Designing an antibody Fv against a leucine-rich repeat domain-containing protein from Collinsella sp. An271

Target sequence: MHPASSITSLDLSGCPALVSLDCSGNLIESLDLSGLPALERLDCWDNLIESLDVSACPSLWQLYCQGNRIADLTALREWLAQDGRLGAVEPQLAGEGEIEI

Starting heavy (HC) and light (LC) chains, each numbered sequentially: VH: EVQLQESGPSLVKPSQTLSLTCSVTGDSITPGTWSWIRKFPGNKLEYMGYISKGGLIYYHPSLKSRISITRDTSKNQYYLQLNSVTTEDTATYYCARDVGRYWGQGTSVTVSS VL: DIVLTQSPATLSVTPGDSVSLSCRASQSVLDILHWYQQKSHESPRLLIKYASTRLSGIPSRFSGSGSGTDFTLSINSVETEDFGMYFCQQMLFEPWTFGGGTKLEIK

Backbone model:
């Protein structure tokens, strides 16, 4: 559970020493992770992210990105399957919304 | 292949500090956790905490006031300190790595007067 | 804290039988549920990660299924080397917790 928020983007360019980031429960549509060589844990679950590239984060071992809109999970599933990795990449929101009555 | 071995005292008196060492051999190239887990009499397992390569630390909330996990990368060792022990800390202590991929043999610790 | 309830506490079988071990979580842990085997006088060995992914070197007679709150470890045609304790572990919510274990023993 996160505080209610209206954050739609984060500028991480000044944070090369960042080890842990929790931006979950926001309205973020994309997240630029370049320049975060020390990042070990990312919580970005429950946002509006459509693609997520963690290849720039060599130290990352915990990733929680469920509850976004990532359509192609192939690379994230392969990343998660490696030894020493932990996290959740599913479920994701459907690309086409359903109307609930 | 990564191998882990715990060492330290098998008997500790109440109110003292339990200090254990995990010695690591073999090559582990993955990022991940350097963790301590204990098994109480009756087969109850408890994840005590971890330290990561980059210094990220997690401790079980019930232990947070008494536990310290540290490491010495030059010796390829990491350590558990548990302060103010009671008989309820009697358990087999394991070090583990890579999110449970590798476990030490375990060391039995009794807390008794 | 997430409570993992394993059942049965003890399961007595003859080698060659097929068995299922249950792990029930007090709330959904998605598929972040791992299975360990611990034989007498040995350390735990990770068998299955993420409910259904068997680790390299684990015999194919072991399989895992389930998601959310209800999980099953199945052993098809139990062998004498399989007797011991089996634990489930969730790693979605801290503190990360284990179930109480199921003892698999020879009938």
């Amino acid at each position: 559970m996160h505080p209610a928020s209206s954050i739609t983007s984060l500028d991480l360019s000044g944070c090369p020493a960042l080890v842990s980031l929790d931006c979950s429960g926001n309205l973020i549509e994309s997240l630029d992770l370049s320049g975060l060589p020390a990042l070990e844990r990312l919580d970005c679950w429950d946002n509006l992210i459509e693609s997520l590239d963690v290849s720039a984060c060599p130290s990352l071992w915990q990733l929680y990105c469920q509850g976004n809109r990532i359509a192609d999970l192939t690379a994230l599933r392969e990343w998660l399957a490696q030894d020493g990795r932990l996290g959740a990449v599913e479920p994701q929101l459907a690309g086409e919304g359903e109307i609930e009555i | 292949e990564v191998q882990l071995q715990e060492s330290g005292p098998s008997l500790v008196k109440p109110s003292q500090t339990l200090s254990l060492t995990c010695s690591v051999t073999g090559d582990s190239i993955t990022p991940g956790t350097w963790s301590w887990i204990r098994k109480f009499p009756g087969n109850k397992l408890e994840y005590m905490g971890y330290i990561s390569k980059g210094g990220l630390i997690y401790y079980h909330p019930s232990l947070k006031s008494r536990i310290s996990i540290t490491r010495d990368t030059s010796k390829n060792q990491y350590y558990l300190q548990l302060n103010s022990v009671t008989t309820e800390d009697t358990a087999t202590y394991y070090c583990a790595r890579d999110v449970g991929r590798y476990w030490g043999q375990g060391t039995s610790v009794t807390v008794s007067s | 804290d997430i409570v993992l309830t394993q059942s049965p506490a003890t399961l007595s079988v003859t080698p060659g039988d097929s068995v299922s071990l249950s792990c029930r979580a007090s709330q959904s842990v998605l598929d972040i549920l791992h299975w360990y085997q611990q034989k007498s006088h040995e350390s735990p060995r990770l068998l299955i990660k993420y409910a259904s992914t068997r680790l390299s070197g684990i015999p194919s007679r072991f399989s895992g299924s389930g998601s959310g709150t209800d999980f099953t470890l199945s052993i098809n045609s139990v062998e004498t080397e399989d007797f011991g304790m089996y634990f489930c572990q969730q790693m979605l919510f801290e503190p990360w917790t284990f179930g109480g274990g199921t003892k698999l023993e020879i009938k």

All structures and binding outcomes here are computed predictions, and none has been measured experimentally.

1. With valine in place of HC Leu56 (CDR-H2) and alanine in place of HC Val99 (CDR-H3), is predicted binding stronger or weaker than at the start? Weaker. Val56 still rests against target Val19, but Ala99 gives up the contacts valine made with target Trp61, Gly84 and Leu86. That lost hydrophobic packing is the likelier cause, though the substitutions are not tested apart. The starting sequence remains the working design.

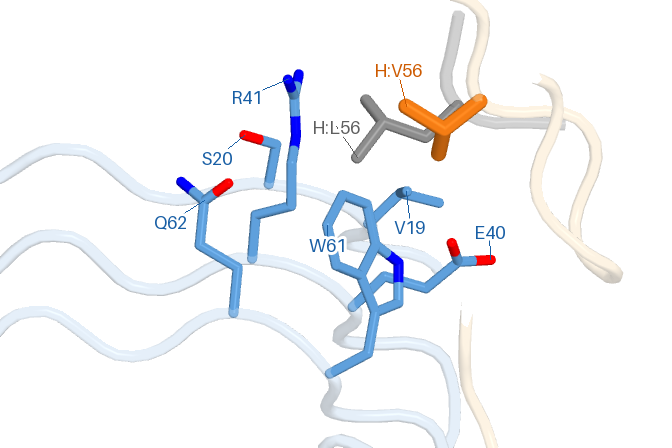
Valine in place of HC Leu56 near target Val19 and Glu40, with the old side chain gray, the new one orange and target residues blue. The close-ups each come from a single predicted structure, whose polar contacts are dashed; only those that persist from model to model count as bonds in the text.

2. Does predicted binding go up, down or stay flat with isoleucine in place of HC Thr33 (CDR-H1) and tryptophan in place of LC Glu94 (CDR-L3)? Down, sharply. Thr33 lay against target Trp61, and Glu94 formed a salt bridge with target Arg41. Tryptophan cannot supply that charge, and both replacements add bulk, but the variant has no reliable bound structure to show which matters. Both are dropped.

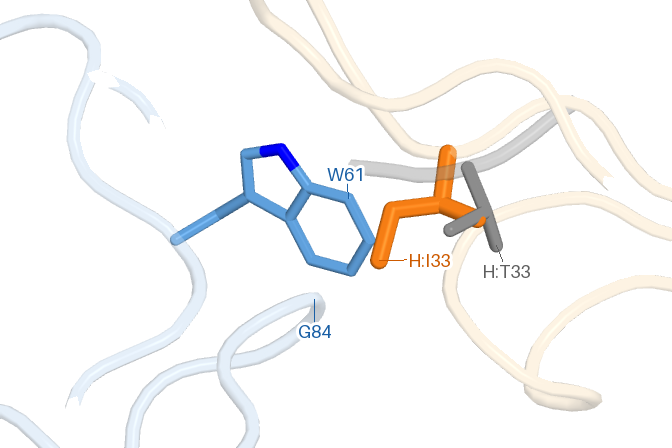
Isoleucine in place of HC Thr33, overlaid on the earlier design's pose, with target Trp61 and Gly84.

3. Would histidine in place of HC Tyr50 (CDR-H2) make modelled binding better or worse? Worse. Tyrosine both packs against target Trp61 and hydrogen-bonds to Gln62 on the adjoining strand. Histidine keeps only the packing, probably because it is too short to reach the glutamine. Tyrosine stays.

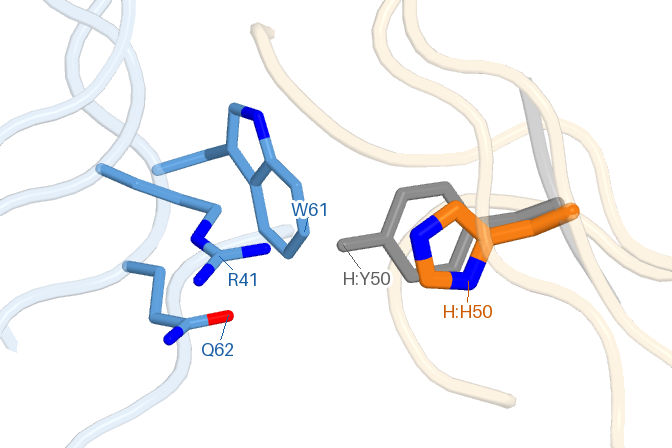
Histidine in place of HC Tyr50, with target Arg41, Trp61 and Gln62.

4. The variant with proline in place of HC Thr33 is predicted to bind better than the working design: agree or disagree? Agree. Both residues touch target Trp61, so the contacts alone do not explain the gain. Proline's ring often stacks well on aromatic side chains, and it may also stiffen CDR-H1. This variant becomes the working design.

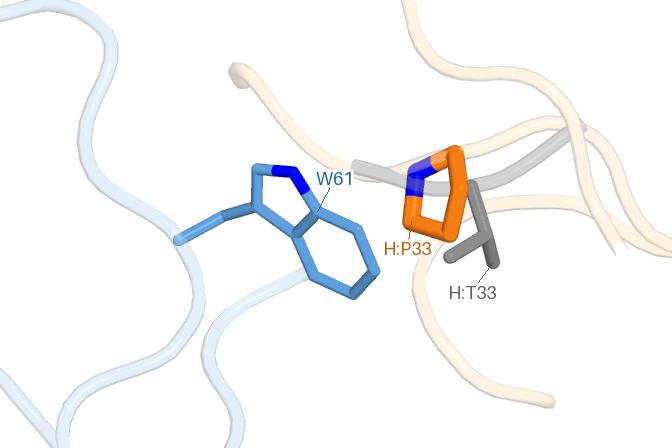
Proline in place of HC Thr33, beside target Trp61.

5. With proline in place of LC Tyr50 (CDR-L2), is the binder expected to become less sticky toward the target? No, about equally sticky. Tyrosine's packing on target Leu80 and its hydrogen bond to the target Gly87 backbone disappear, as does the contact between HC Asp98 and target Gly84. However, LC Ile32 picks up target Tyr64, and LC Lys49 shifts its hydrogen bond from the backbone of target Ala81 to that of Arg85. These adjustments may offset the losses. The working design is unchanged.

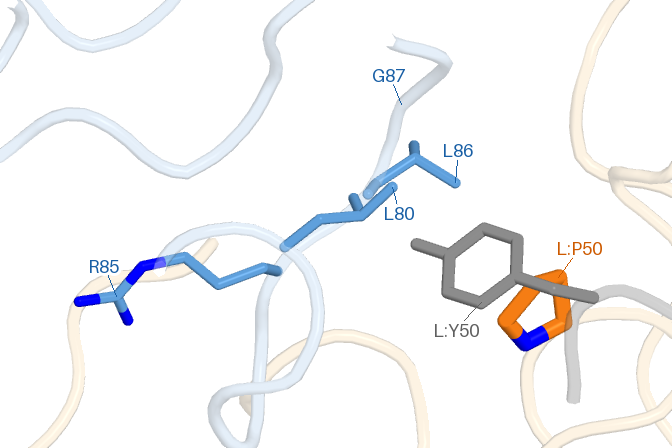
Proline in place of LC Tyr50, with target Leu80, Arg85, Leu86 and Gly87.

6. Stronger or weaker: which describes predicted binding with lysine in place of HC Pro31 (CDR-H1) and proline in place of HC Leu56? Much weaker. Pro31 nestled against target Ser59, Leu60, Trp61 and Arg85, while Leu56 covered target Val19 and Glu40. No dependable complex emerges for the variant. Lysine could be repelled by the arginine, or proline could distort CDR-H2. Neither is kept.

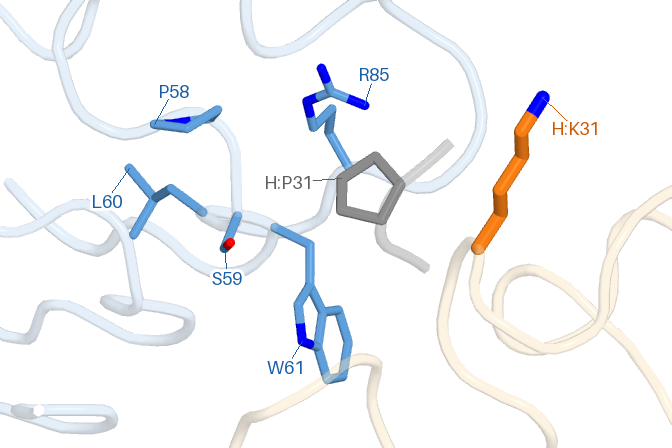
Lysine in place of HC Pro31, overlaid on the earlier design's pose, with target Ser59, Trp61 and Arg85.

7. Up, down or flat: where does computed binding go with leucine in place of HC Gly32 (CDR-H1) and aspartate in place of HC Tyr50? Far down. Gly32 only grazed target Trp61 and Gly84, and there may be no room for leucine. Aspartate removes the ring that met Trp61 and, like histidine, probably falls short of target Gln62. The variant's placement is too uncertain to confirm either explanation, and it is discarded.

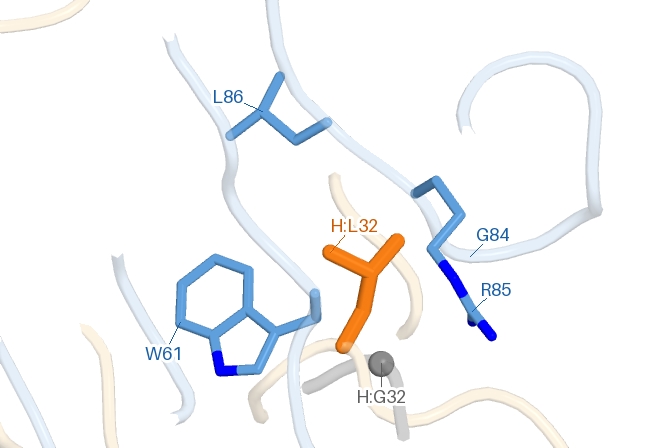
Leucine in place of HC Gly32, with target Trp61, Gly84, Arg85 and Leu86.

8. Would asparagine in place of HC Gly54 (CDR-H2) leave predicted binding better or worse? Neither; it is about the same. Glycine's backbone hydrogen bond to target Glu40 survives. Asparagine also packs on target Val19 and Glu40, and hydrogen-bonds to Glu40, Ser59 and the Ala38 backbone. New polar bonds must repay the cost of displacing water, which may be why they bring no net gain. Glycine stays.

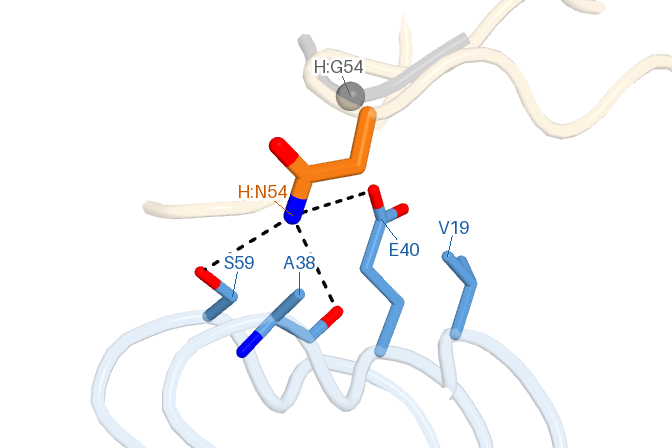
Asparagine in place of HC Gly54, with target Val19, Ala38, Glu40 and Ser59.

9. Tryptophan in place of LC Tyr50 improves predicted binding: agree or disagree? Disagree; it makes it worse. The larger ring keeps target Leu80 and reaches Leu86, but loses the hydrogen bond to the target Gly87 backbone. Proline lost that bond without a penalty, so an awkward fit of the bulky ring is the more plausible explanation. The substitution is dropped.

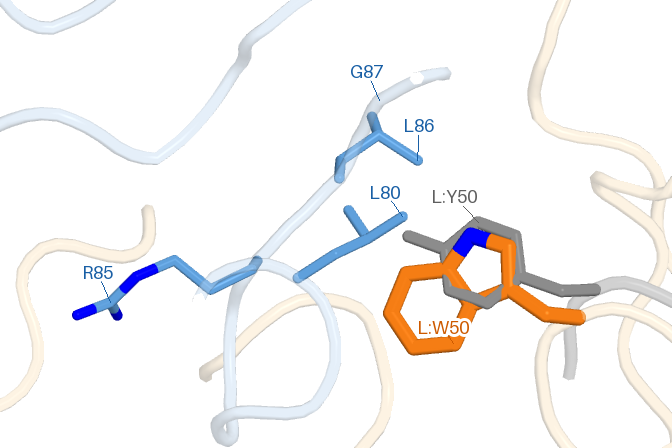
Tryptophan in place of LC Tyr50, with target Leu80, Leu86 and Gly87.

10. Do threonine in place of LC Ile32 (CDR-L1) and leucine in place of LC Met91 (CDR-L3) make the binder less sticky in the model? No, stickier. Position 32 trades packing on target Ala88 for a hydrogen bond to the Gly87 backbone. Leu91 packs on target Leu86, as methionine did, and adds a bond from its own backbone to target Tyr64. LC Tyr50 also bonds to the target Leu80 backbone, although HC Val99 loses target Gly84. The pair may seat the LC better against the target's strands, and both substitutions join the working design.

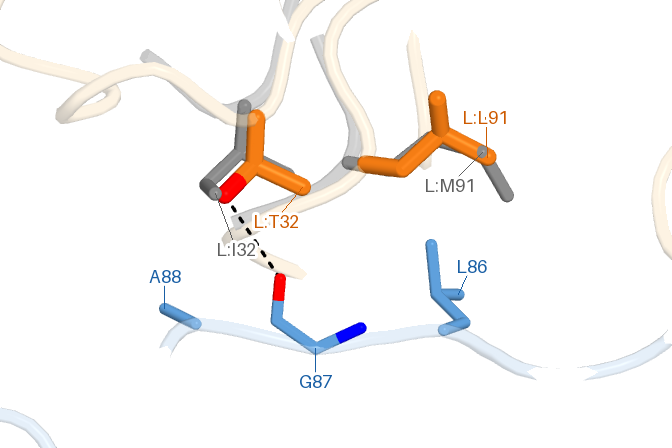
Threonine in place of LC Ile32 and leucine in place of LC Met91, with target Leu86, Gly87 and Ala88.

11. Is predicted binding stronger or weaker with isoleucine in place of HC Leu56 and phenylalanine in place of LC Leu92 (CDR-L3)? Neither; about equal. Ile56 keeps target Val19 and Glu40 and adds Arg41, while Phe92 lies on target Tyr64 as leucine did. HC Tyr50 swaps its bond from target Gln62 to Arg41, HC Val99 exchanges target Trp61 for Gly84, and HC Pro31 leaves target Leu60. Gains and losses seem to cancel, and both leucines stay.

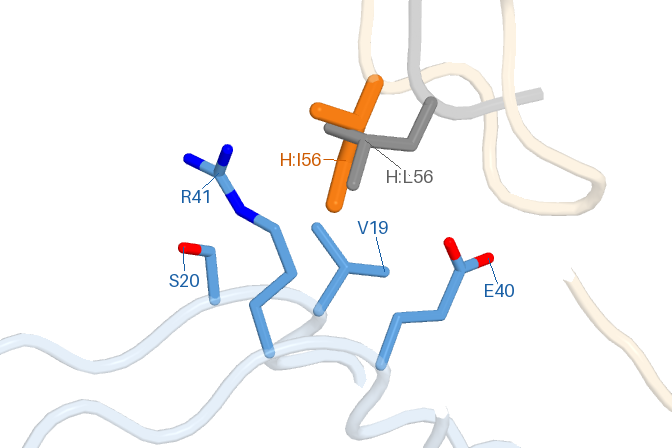
Isoleucine in place of HC Leu56, with target Val19, Glu40 and Arg41.

12. With serine in place of HC Tyr58 (CDR-H2) and alanine in place of HC Asp98 (CDR-H3), is modelled binding up, down or flat? Up. Neither residue at 58 has a lasting target contact, and Ala98 merely brushes target Gly84, where aspartate packed. HC Pro31 and Val99 now meet Gly84, while Pro31 leaves target Leu60 and Trp61. Removing a negative charge near target Asp83 may help, though the effect of Ser58 cannot be separated out. Both are carried forward.

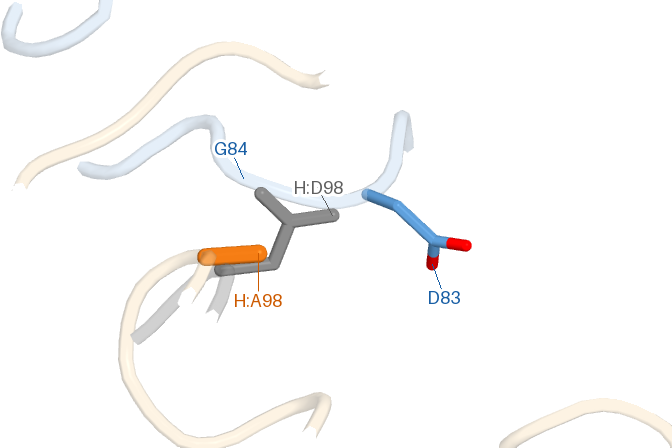
Alanine in place of HC Asp98, with target Asp83 and Gly84.

13. Would serine in place of HC Pro33 and glutamine in place of HC Gly54 be better or worse for predicted binding? Worse. Ser33 still touches target Trp61, but HC Pro31 loses target Gly84. Gln54 keeps the backbone bond to target Glu40 and adds packing and hydrogen bonds with Ala38 and Glu40. Since proline beat threonine at 33 and asparagine was neutral at 54, losing proline is the likelier cause, though unproven. The working design stands.

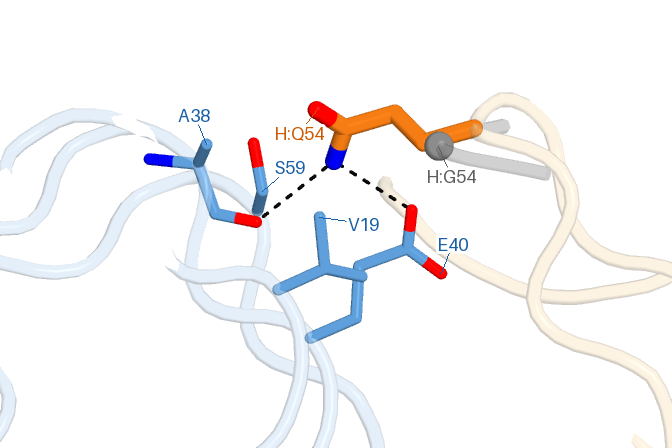
Glutamine in place of HC Gly54, with target Ala38, Glu40 and Ser59.

14. Threonine in place of HC Gly55 (CDR-H2), with aspartate in place of LC Leu91, gives better predicted binding: agree or disagree? Disagree; it is far worse. Gly55 scarcely met target Glu40, and Thr55 takes over the backbone bond to it from HC Gly54. Asp91 gains a side-chain bond to target Tyr64 but abandons target Leu86. Among other shifts, HC Val99 loses target Trp61 and HC Pro31 loses target Gly84. A charge beside hydrophobic Leu86 is probably costly, and threonine may strain CDR-H2. Neither is retained.

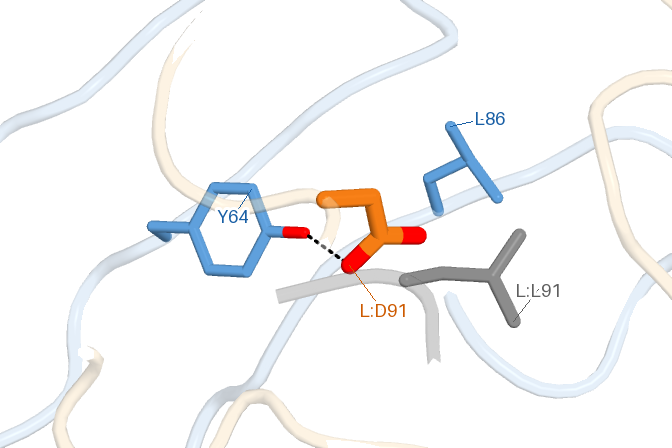
Aspartate in place of LC Leu91, with target Tyr64 and Leu86.

15. With lysine in place of HC Ser52 (CDR-H2) and isoleucine in place of LC Leu92, does predicted stickiness fall? Yes, greatly. Ser52 hydrogen-bonded to target Glu40, and Leu92 rested on target Tyr64. Lysine complements glutamate's charge but may be too long for serine's space, and isoleucine branches closer to the backbone than leucine. The model finds no convincing way to dock this variant, so the cause stays open. Both are set aside.

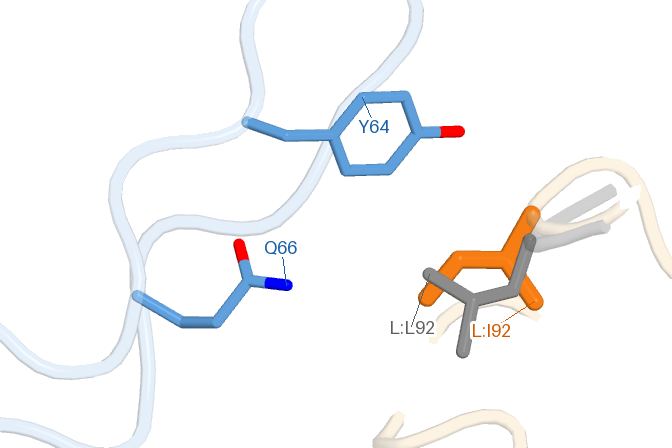
Isoleucine in place of LC Leu92, overlaid on the earlier design's pose, with target Tyr64 and Gln66.

16. Stronger or weaker: what is predicted for valine in place of LC Thr32 and arginine in place of LC Tyr50? Stronger. Like threonine in the working design, valine only skims target Leu86, Gly87 and Ala88. Arginine keeps the packing on target Leu80 but loses tyrosine's bonds to the target Arg85 and Gly87 backbones. Framework residue LC Lys49 releases the backbone of target Ala81 and bonds to those of Leu80 and Arg85. A flexible arginine may let the lysine settle against this helix and loop, but neither substitution is tested alone. Both are kept.

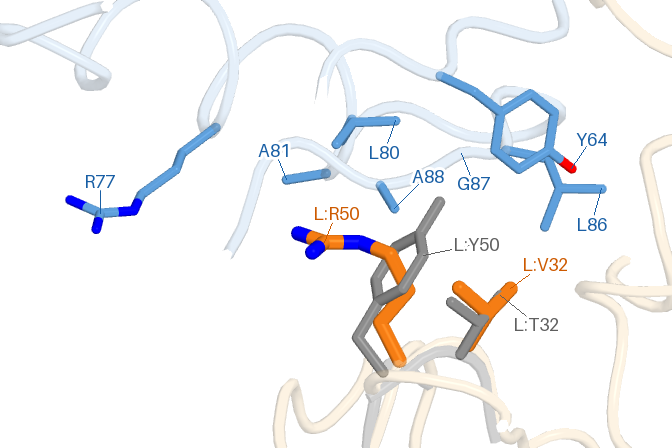
Arginine in place of LC Tyr50 and valine in place of LC Thr32, with target Leu80, Ala81, Leu86 and Gly87.

This last working design is the best overall and is predicted to bind far better than the start, with a confidently modelled interface. It carries HC Pro33, Ser58 and Ala98, and LC Val32, Arg50 and Leu91.

Final sequences: VH: EVQLQESGPSLVKPSQTLSLTCSVTGDSITPGPWSWIRKFPGNKLEYMGYISKGGLISYHPSLKSRISITRDTSKNQYYLQLNSVTTEDTATYYCARAVGRYWGQGTSVTVSS VL: DIVLTQSPATLSVTPGDSVSLSCRASQSVLDVLHWYQQKSHESPRLLIKRASTRLSGIPSRFSGSGSGTDFTLSINSVETEDFGMYFCQQLLFEPWTFGGGTKLEIK

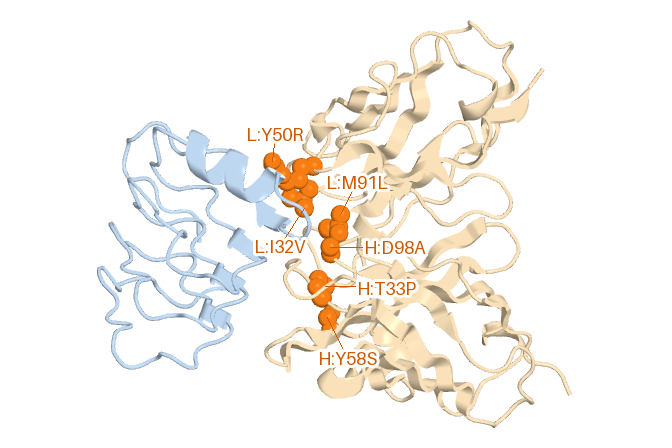
The whole final complex, with the target pale blue, the binder pale orange and side chains that differ from the start as orange spheres.

The predictions favor a binder that surrounds target Trp61 and Leu86 with nonpolar side chains: proline at HC 33, tyrosine at HC 50, valine at HC 99, leucine at LC 91 and tryptophan at LC 96. HC Pro31 covers target Gly84 and Arg85. Leucine suits both HC 56, beside target Val19, and LC 92, on target Tyr64, though isoleucine and phenylalanine, respectively, are tolerated together.

Around this core, the favored designs hold target Glu40 with small HC Ser52 and Gly54, pair HC Arg101 with target Asp83, and use LC Lys49 to bond to the target backbone between Leu80 and Arg85, with LC Arg50 against Leu80.

The predictions disfavor histidine at HC 50 and tryptophan at LC 50. On the less certain evidence of paired substitutions, they also argue against shrinking HC Val99, enlarging HC Gly32 or Ser52, and placing a charge at HC 31 or LC 91. Extra hydrogen bonds from HC 54 bring no predicted benefit.